# Designing a nanobody against a Streptomyces Fic toxin

The target is the toxin component of a Fic family toxin-antitoxin system from Streptomyces, possibly a single domain of it.

Target sequence: MTAQNLLALAGELPGDPACEDLSKLDAVLARPCARYLGREVCGTDWLKAAAMLETAVRLRPLEKHNDLFAWVIARVFLDMNGHWLDAPPEAALDLVSDSRHGRVTVPQIAARLRKWAAG

Starting nanobody, numbered sequentially along the chain: EVQLQESGGGLVQAGGSLRLSCAASGRTDSILIMGWFRQAPGKEREFVAEITLIFGSTYYADSVKGRFTISRDNAKNTVYLQMNSLKPEDTAVYYCAAHLVDGYGYSYWGQGTQVTVSS

Co-folded model of the target and the binder:
């Protein structure tokens, strides 16, 4: 997942919302690569997707539609890394809302995403 | 808003091939992902394959890997499912589905096309 990928996804959202602060996109891309004491913090694709989802929904890099953006980032990242999600749309919306309001942690987001993995 | 029309189903002997097509109309520029699902009599609908239209990334269920190939046309409003080395277990109604960029999941479904593989 690259900055060009994120901008391309944002351009597909309704109204082609502007990214007012490109450094917020850099923050989203940095979360899955985070290391602590030489160890990778997000050791699975699920944790990486969850970290990007949480960061996007919290930092709100676009003028609008950041909740959709956060979901689309995670969904496409997992698809690019060989995972398919069978997520009911209402459950996906609930996960994004819980993430925005700080009701779930990154590991909890990852667990929900993994529960929807088919196959 | 989006209409999906499957075609190409039919009766084929085991070991044979079929190519399914799904033509999308309406708000086709809003489609993020197109996929194929199938449902055998008495079973739940199952995921077969999907393609991210903007990036061309593909994902397959384990049961069809190496035998089925999903692809798209240049206009990104038609997807294909090439099904090779067909088995009686592949007998099902095959559905095309679309996940739009302004939604959280597969929200649009075709009518289905019957595939029957005789032994």
């Amino acid at each position: 997942m690259t900055a060009q990928n994120l901008l391309a996804l944002a351009g597909e959202l309704p109204g082609d919302p502007a990214c007012e602060d490109l450094s917020k996109l850099d923050a989203v891309l940095a979360r899955p690569c985070a290391r602590y004491l030489g160890r990778e913090v997000c050791g699975t694709d699920w944790l990486k997707a969850a970290a990007m989802l949480e960061t996007a929904v919290r930092l709100r890099p676009l003028e609008k539609h950041n909740d959709l953006f956060a979901w689309v980032i995670a969904r496409v990242f997992l698809d690019m890394n060989g995972h398919w999600l069978d997520a009911p749309p209402e459950a996906a919306l609930d996960l994004v809302s819980d993430s925005r309001h700080g009701r779930v942690t990154v590991p909890q987001i990852a667990a929900r995403l993994r529960k929807w993995a088919a196959g | 808003e989006v209409q999906l029309q499957e075609s190409g189903g039919g009766l084929v002997q085991a070991g044979g091939s079929l190519r399914l097509s799904c033509a999308a109309s309406g708000r086709t520029d809003s489609i993020l992902i197109m996929g194929w699902f199938r449902q055998a009599p008495g079973k739940e609908r199952e995921f077969v394959a999907e393609i991210t239209l903007i990036f061309g990334s593909t994902y397959y269920a384990d049961s069809v890997k190496g035998r089925f190939t999903i692809s798209r046309d240049n206009a990104k409003n038609t997807v294909y499912l090439q099904m090779n080395s067909l088995k009686p277990e592949d007998t099902a109604v095959y559905y095309c589905a679309a996940h739009l960029v302004d939604g959280y999941g597969y929200s649009y479904w075709g009518q289905g096309t019957q595939v029957t593989v005789s032994s």

All structures here are computed, and every verdict on binding comes from a prediction about the interface, not a measurement.

## L32Y

Can CDR1 take a tyrosine at position 32? The substitution is predicted to be deleterious. Leucine rests against the target's helical V72 and V76, and the variant cannot be docked reliably, perhaps because the ring is too bulky.

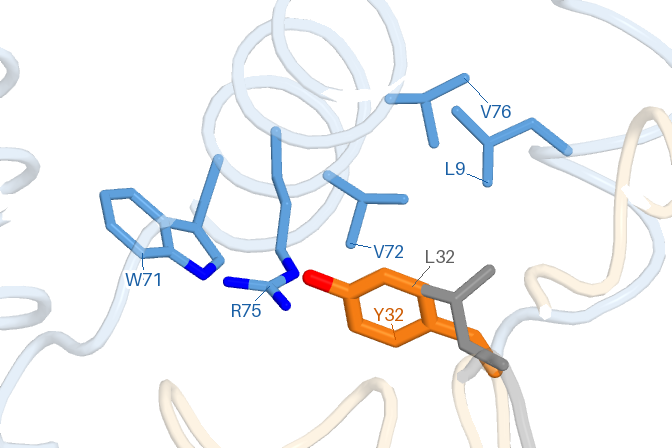
L32Y near target V72, R75 and V76, with the old side chain gray, the new one orange and target residues blue. Only one of the repeated predictions is pictured each time, with dashes for its possible hydrogen bonds; some don't hold up in repeat predictions, and the text doesn't count them.

## Y104S

What about serine at 104, in CDR3? The calculation disfavors it. Tyrosine lies against target L68, W71, P89, A92 and L93, a hydrophobic patch that serine is probably too small to cover. No convincing complex emerges.

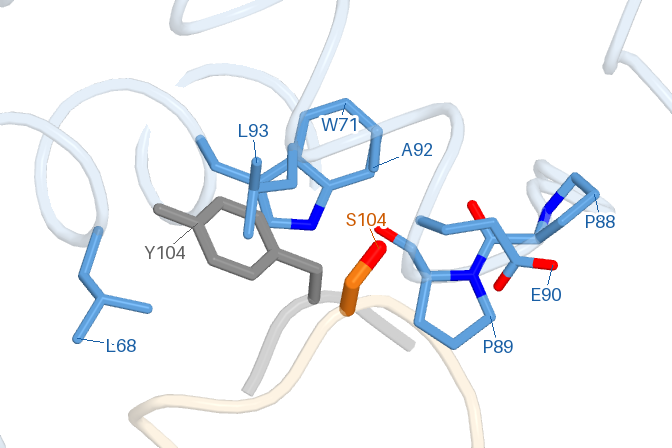
Y104S, laid onto the earlier design's pose, near target L68, W71 and L93.

## L32I

Does leucine's isomer suit position 32? L32I is disfavored by the calculation, and its placement is uncertain. Isoleucine is just as greasy but branches nearer the backbone, so shape seems to matter beside the target's valines.

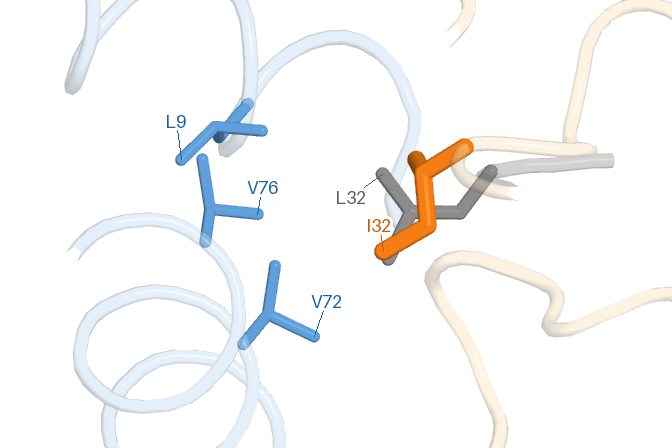
L32I beside target L9, V72 and V76.

## T52P/Y59D

How does this CDR2 pair fare? It is predicted to be deleterious, with no dependable binding mode. Binder T52 hydrogen-bonds to target D79, which proline cannot do, and aspartate lacks the ring that Y59 lays on target G82, H83 and W84. Either could be responsible.

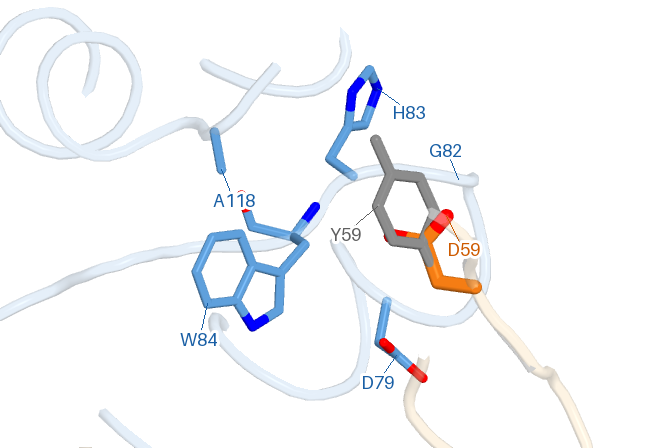
Y59D, laid onto the earlier design's pose, near target G82, H83 and W84.

## L32P

Could proline serve at 32? The calculation disfavors this variant and cannot settle its position. Proline constrains the backbone and probably cannot reproduce leucine's fit against target V72 and V76.

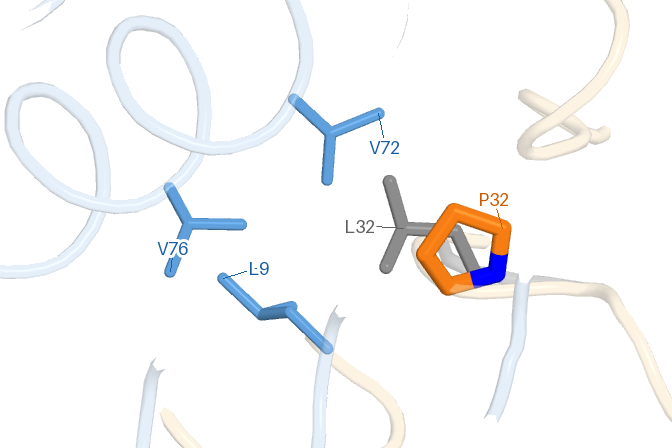
L32P with target L9, V72 and V76.

## I54G/D102E

What if CDR2 loses a side chain while a CDR3 acid lengthens? The predicted effect is deleterious. Binder I54 touches target A8 and E12, and D102 touches target P14. Glycine gives up nonpolar surface, but without a trustworthy complex neither substitution can be singled out.

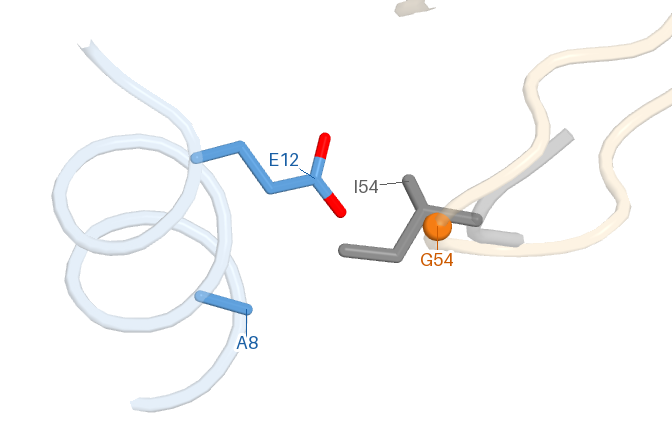
I54G next to target A8 and E12.

## T52I

Can CDR2 trade a hydroxyl for hydrocarbon? T52I is predicted to be beneficial and becomes the incumbent. Threonine's hydrogen bond to target D79 gives way to isoleucine packing against target V76 and D79. The added nonpolar contact apparently outweighs both that bond and binder E50's lost packing on target W84.

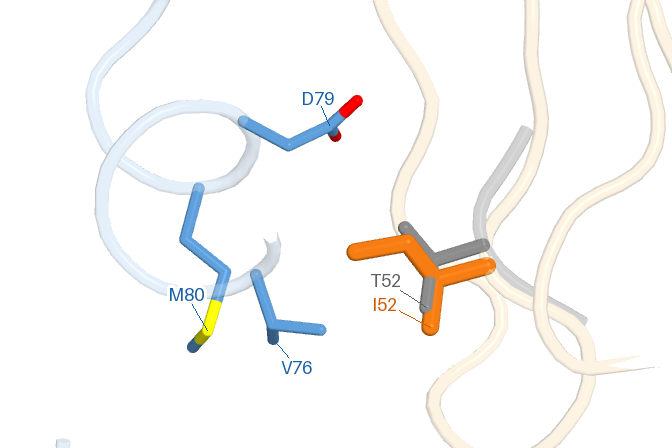
T52I with target V76, D79 and M80.

## I33T/Y106P

What happens when CDR1 and CDR3 change together? The calculation favors the pair, and both join T52I in the incumbent. Isoleucine 33 leaned on target R75, whereas threonine hydrogen-bonds to target D79 and packs against it and W84. Tyrosine 106 only grazed target R75 and W84, while proline meets target P89.

The gain comes despite the loss of binder E50's salt bridge to target R75. Both new residues look well matched, but their contributions cannot be separated.

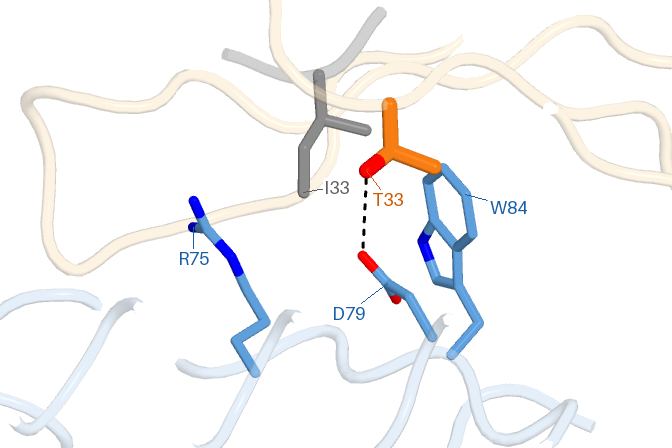
I33T with target R75, D79 and W84.

## A97G

Does the methyl group at the base of CDR3 matter? Removing it is predicted to be neutral, so the incumbent stands. Alanine contacts target W84, and glycine hardly reaches it. Binder H99 loses hydrogen bonds to target W84 and L85, but E50 gains one to W84, possibly compensating.

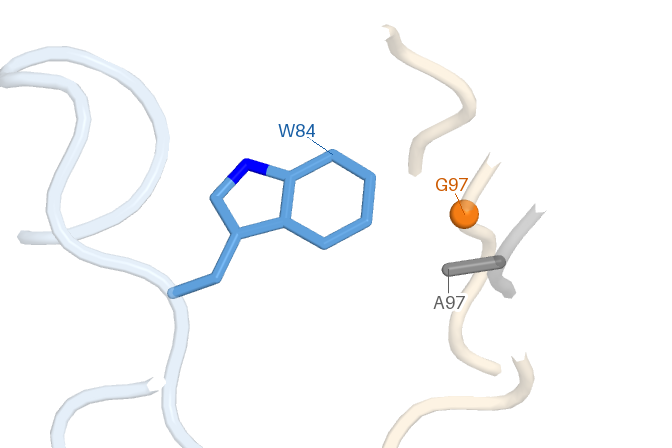
A97G beside target W84.

## D102L

Would leucine suit position 102 of CDR3? D102L is disfavored by the calculation. Both side chains touch target P14, so the extra hydrocarbon finds no new partner. Binder S107 loses contact with target D86, though the contacts offer no clear explanation.

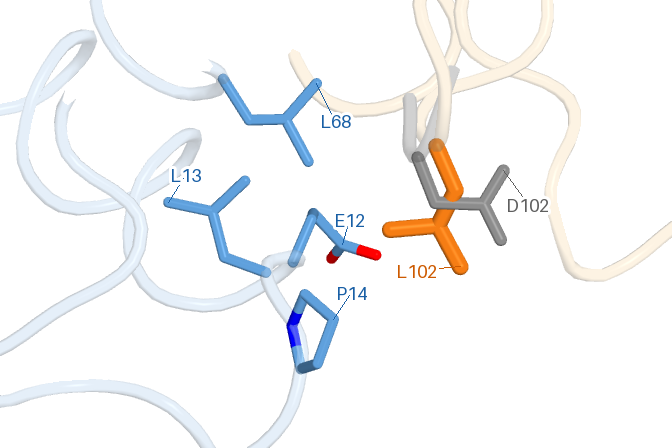
D102L near target E12, L13, P14 and L68.

## L32Y

Does tyrosine at 32 behave differently in the current incumbent? It is again predicted to be deleterious. This time it hydrogen-bonds to target R75 and D79 and keeps contact with V76, but gives up leucine's packing on target L9. Binder T33 loses its own bond to target D79, suggesting that tyrosine competes with its neighbor.

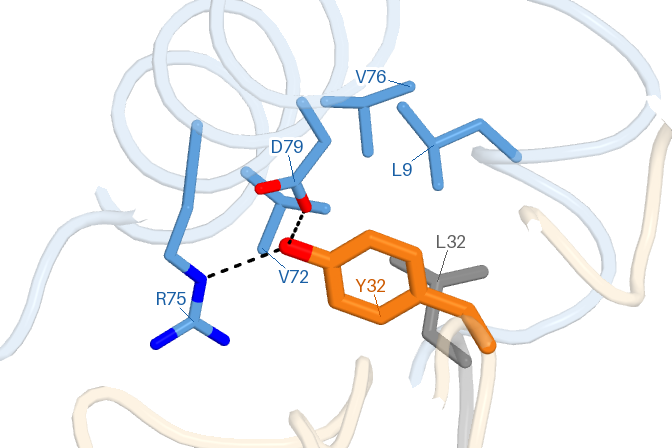
L32Y among target L9, R75, V76 and D79.

## A98M

Is a longer side chain useful at 98, in CDR3? The calculation disfavors methionine. Like alanine, it only brushes target W84. Several contacts shift elsewhere, and binder F37 leaves target A118, but no single cause stands out.

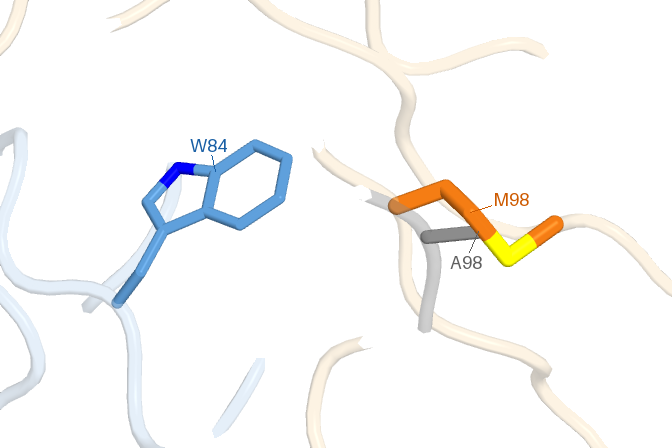
A98M near target W84.

## E50H

What does replacing CDR2's glutamate do? The predicted effect is neutral, and E50 stays. Glutamate sits close to the like-charged target D79. Histidine removes that pairing, hydrogen-bonds to the D79 backbone and adds packing on target G82 and W84. These attractive contacts leave the lack of gain unexplained.

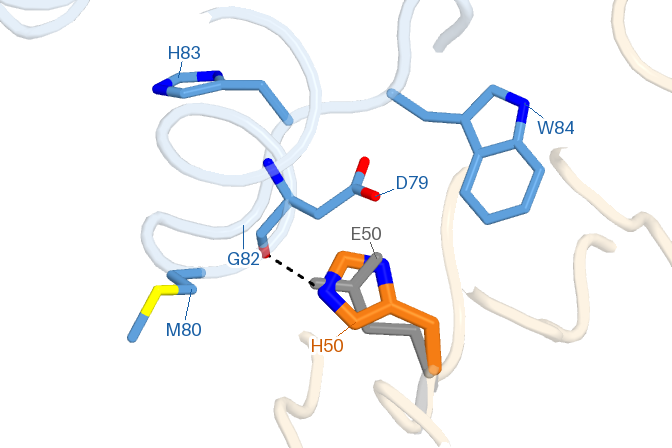
E50H with target D79, G82 and W84.

## F55L/Y104E

Can aromatics in CDR2 and CDR3 both be replaced? The pair is predicted to be strongly deleterious. Leucine 55 keeps phenylalanine's contact with target N5 but loses L9. Glutamate 104 merely skims target W71 and R75, where tyrosine covered D67, L68, W71, A92, L93 and V96. A charge is a poor match for that mostly hydrophobic surface, consistent with Y104S, although F55L may contribute.

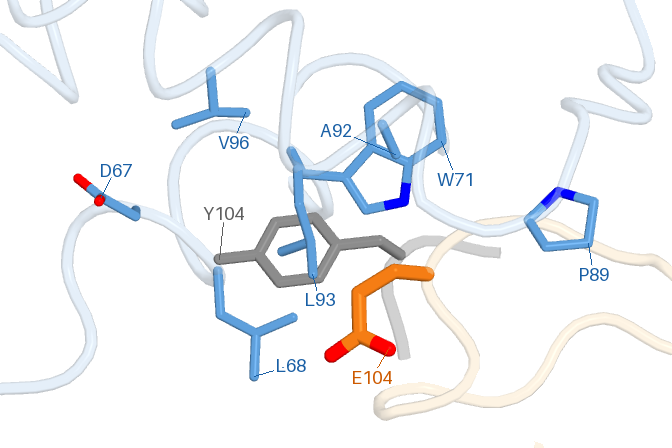
Y104E near target L68, W71, A92, L93 and V96.

## I54H/F55L

How do adjacent CDR2 substitutions fare? The calculation disfavors them. Histidine 54 hydrogen-bonds to target E12 but gives up isoleucine's packing on target A8 and L9. Leucine 55 scarcely touches the helix where phenylalanine met target N5 and L9. Together they seem to lose more than a polar bond repays.

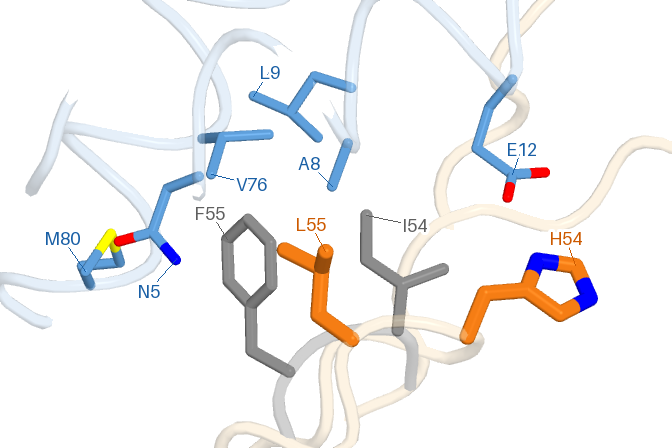
I54H/F55L along target N5, A8, L9 and E12.

## P106H

What does histidine do at 106, in CDR3? P106H is favored by the calculation and enters the incumbent. It keeps proline's contact with target P89 and adds a backbone-to-backbone hydrogen bond with target A87. Proline lacks an amide hydrogen, so the benefit may lie in the main chain. The original tyrosine showed no such bond, however, so the surrounding residues probably matter too.

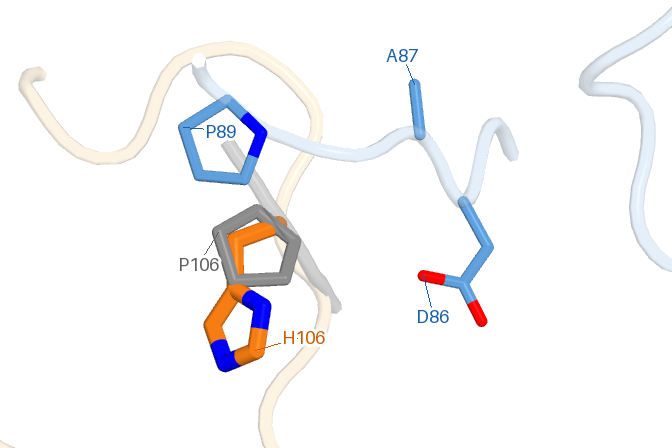
P106H beside target D86, A87 and P89.

## G105V

Can the neighboring glycine carry a side chain? Valine is predicted to be strongly deleterious. Glycine's backbone hydrogen-bonds to that of target A87, while valine loses the bond and makes only glancing contact with target P89. The loop may need glycine's small size or unusual backbone angles to approach so closely.

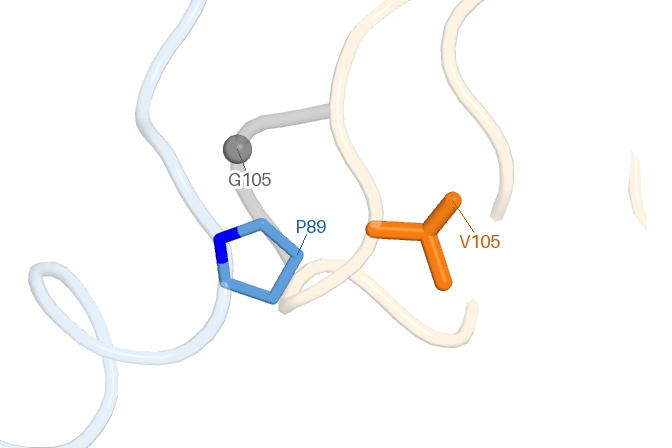
G105V near target P89, with the old binder laid onto the new pose.

## F55Y/G105E

What about polar substitutions in CDR2 and CDR3? The calculation strongly disfavors this variant. Tyrosine 55 hydrogen-bonds to the backbone of target N5 but loses phenylalanine's packing on target A8 and L9. Glutamate 105 forfeits the backbone bond to target A87. The echo of G105V points toward the missing glycine, without clearing F55Y.

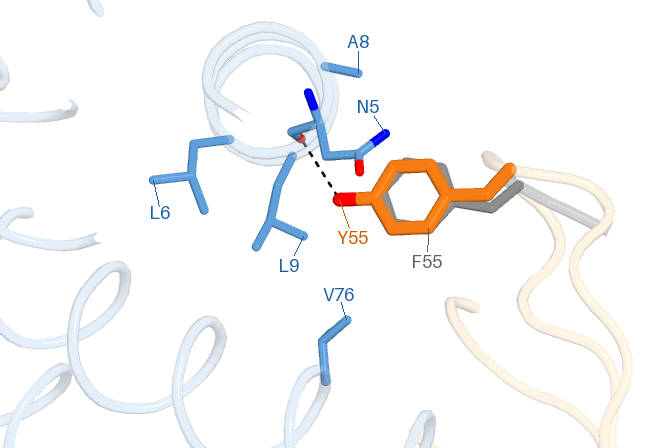
F55Y alongside target N5, A8 and L9.

## A97F

Does an aromatic ring suit position 97 of CDR3? A97F is predicted to be deleterious. Phenylalanine touches target W84 as alanine did, but binder T33 loses its hydrogen bond to target D79 and its packing on D79 and W84. Since glycine was tolerated, crowding is a plausible cause.

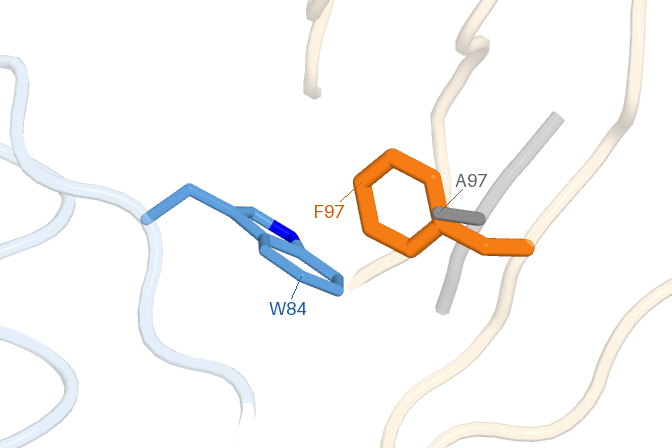
A97F against target W84.

## The resulting design

The best design carries I33T/T52I/Y106H, with position 106 reached by way of proline. The calculation strongly favors it over the start and models its interface with confidence.

Final sequence: EVQLQESGGGLVQAGGSLRLSCAASGRTDSILTMGWFRQAPGKEREFVAEIILIFGSTYYADSVKGRFTISRDNAKNTVYLQMNSLKPEDTAVYYCAAHLVDGYGHSYWGQGTQVTVSS

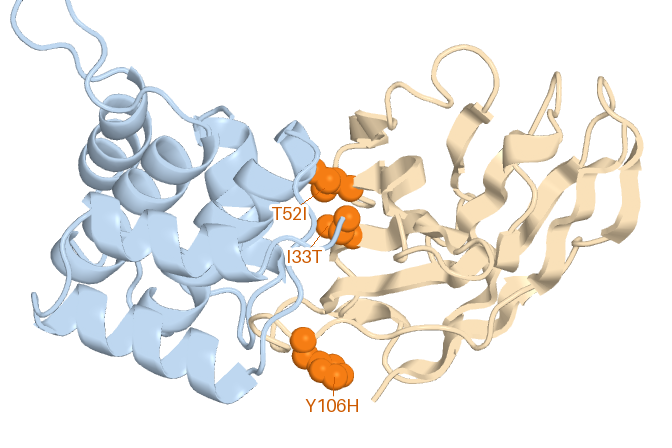
The whole final complex, with the target pale blue, the binder pale orange and side chains that differ from the start as orange spheres.

## What this target wants

The predictions favor a large aromatic at binder position 104, covering target L68, W71, P89, A92 and L93. Beside it they favor G105 and H106, whose backbones bond to target A87. Binder H99 and S107 extend the hydrogen bonding to target W84, L85 and D86.

In CDR2, the preference is for hydrophobic side chains: I52 against target V76, D79 and M80, and I54 and F55 along the helix bearing target A8 and L9, though those two were changed only in combinations. In CDR1, the favored designs keep leucine at 32 and a small hydroxyl at 33 for target D79. Position 97 is best kept small beside target W84, while 50 accepts glutamate or histidine.

The predictions argue against a side chain at 105, a small or charged residue at 104, added bulk at 97 or 98, and leucine at 102. They also caution against judging by new hydrogen bonds alone, since several variants gain one, lose nonpolar packing and are disfavored.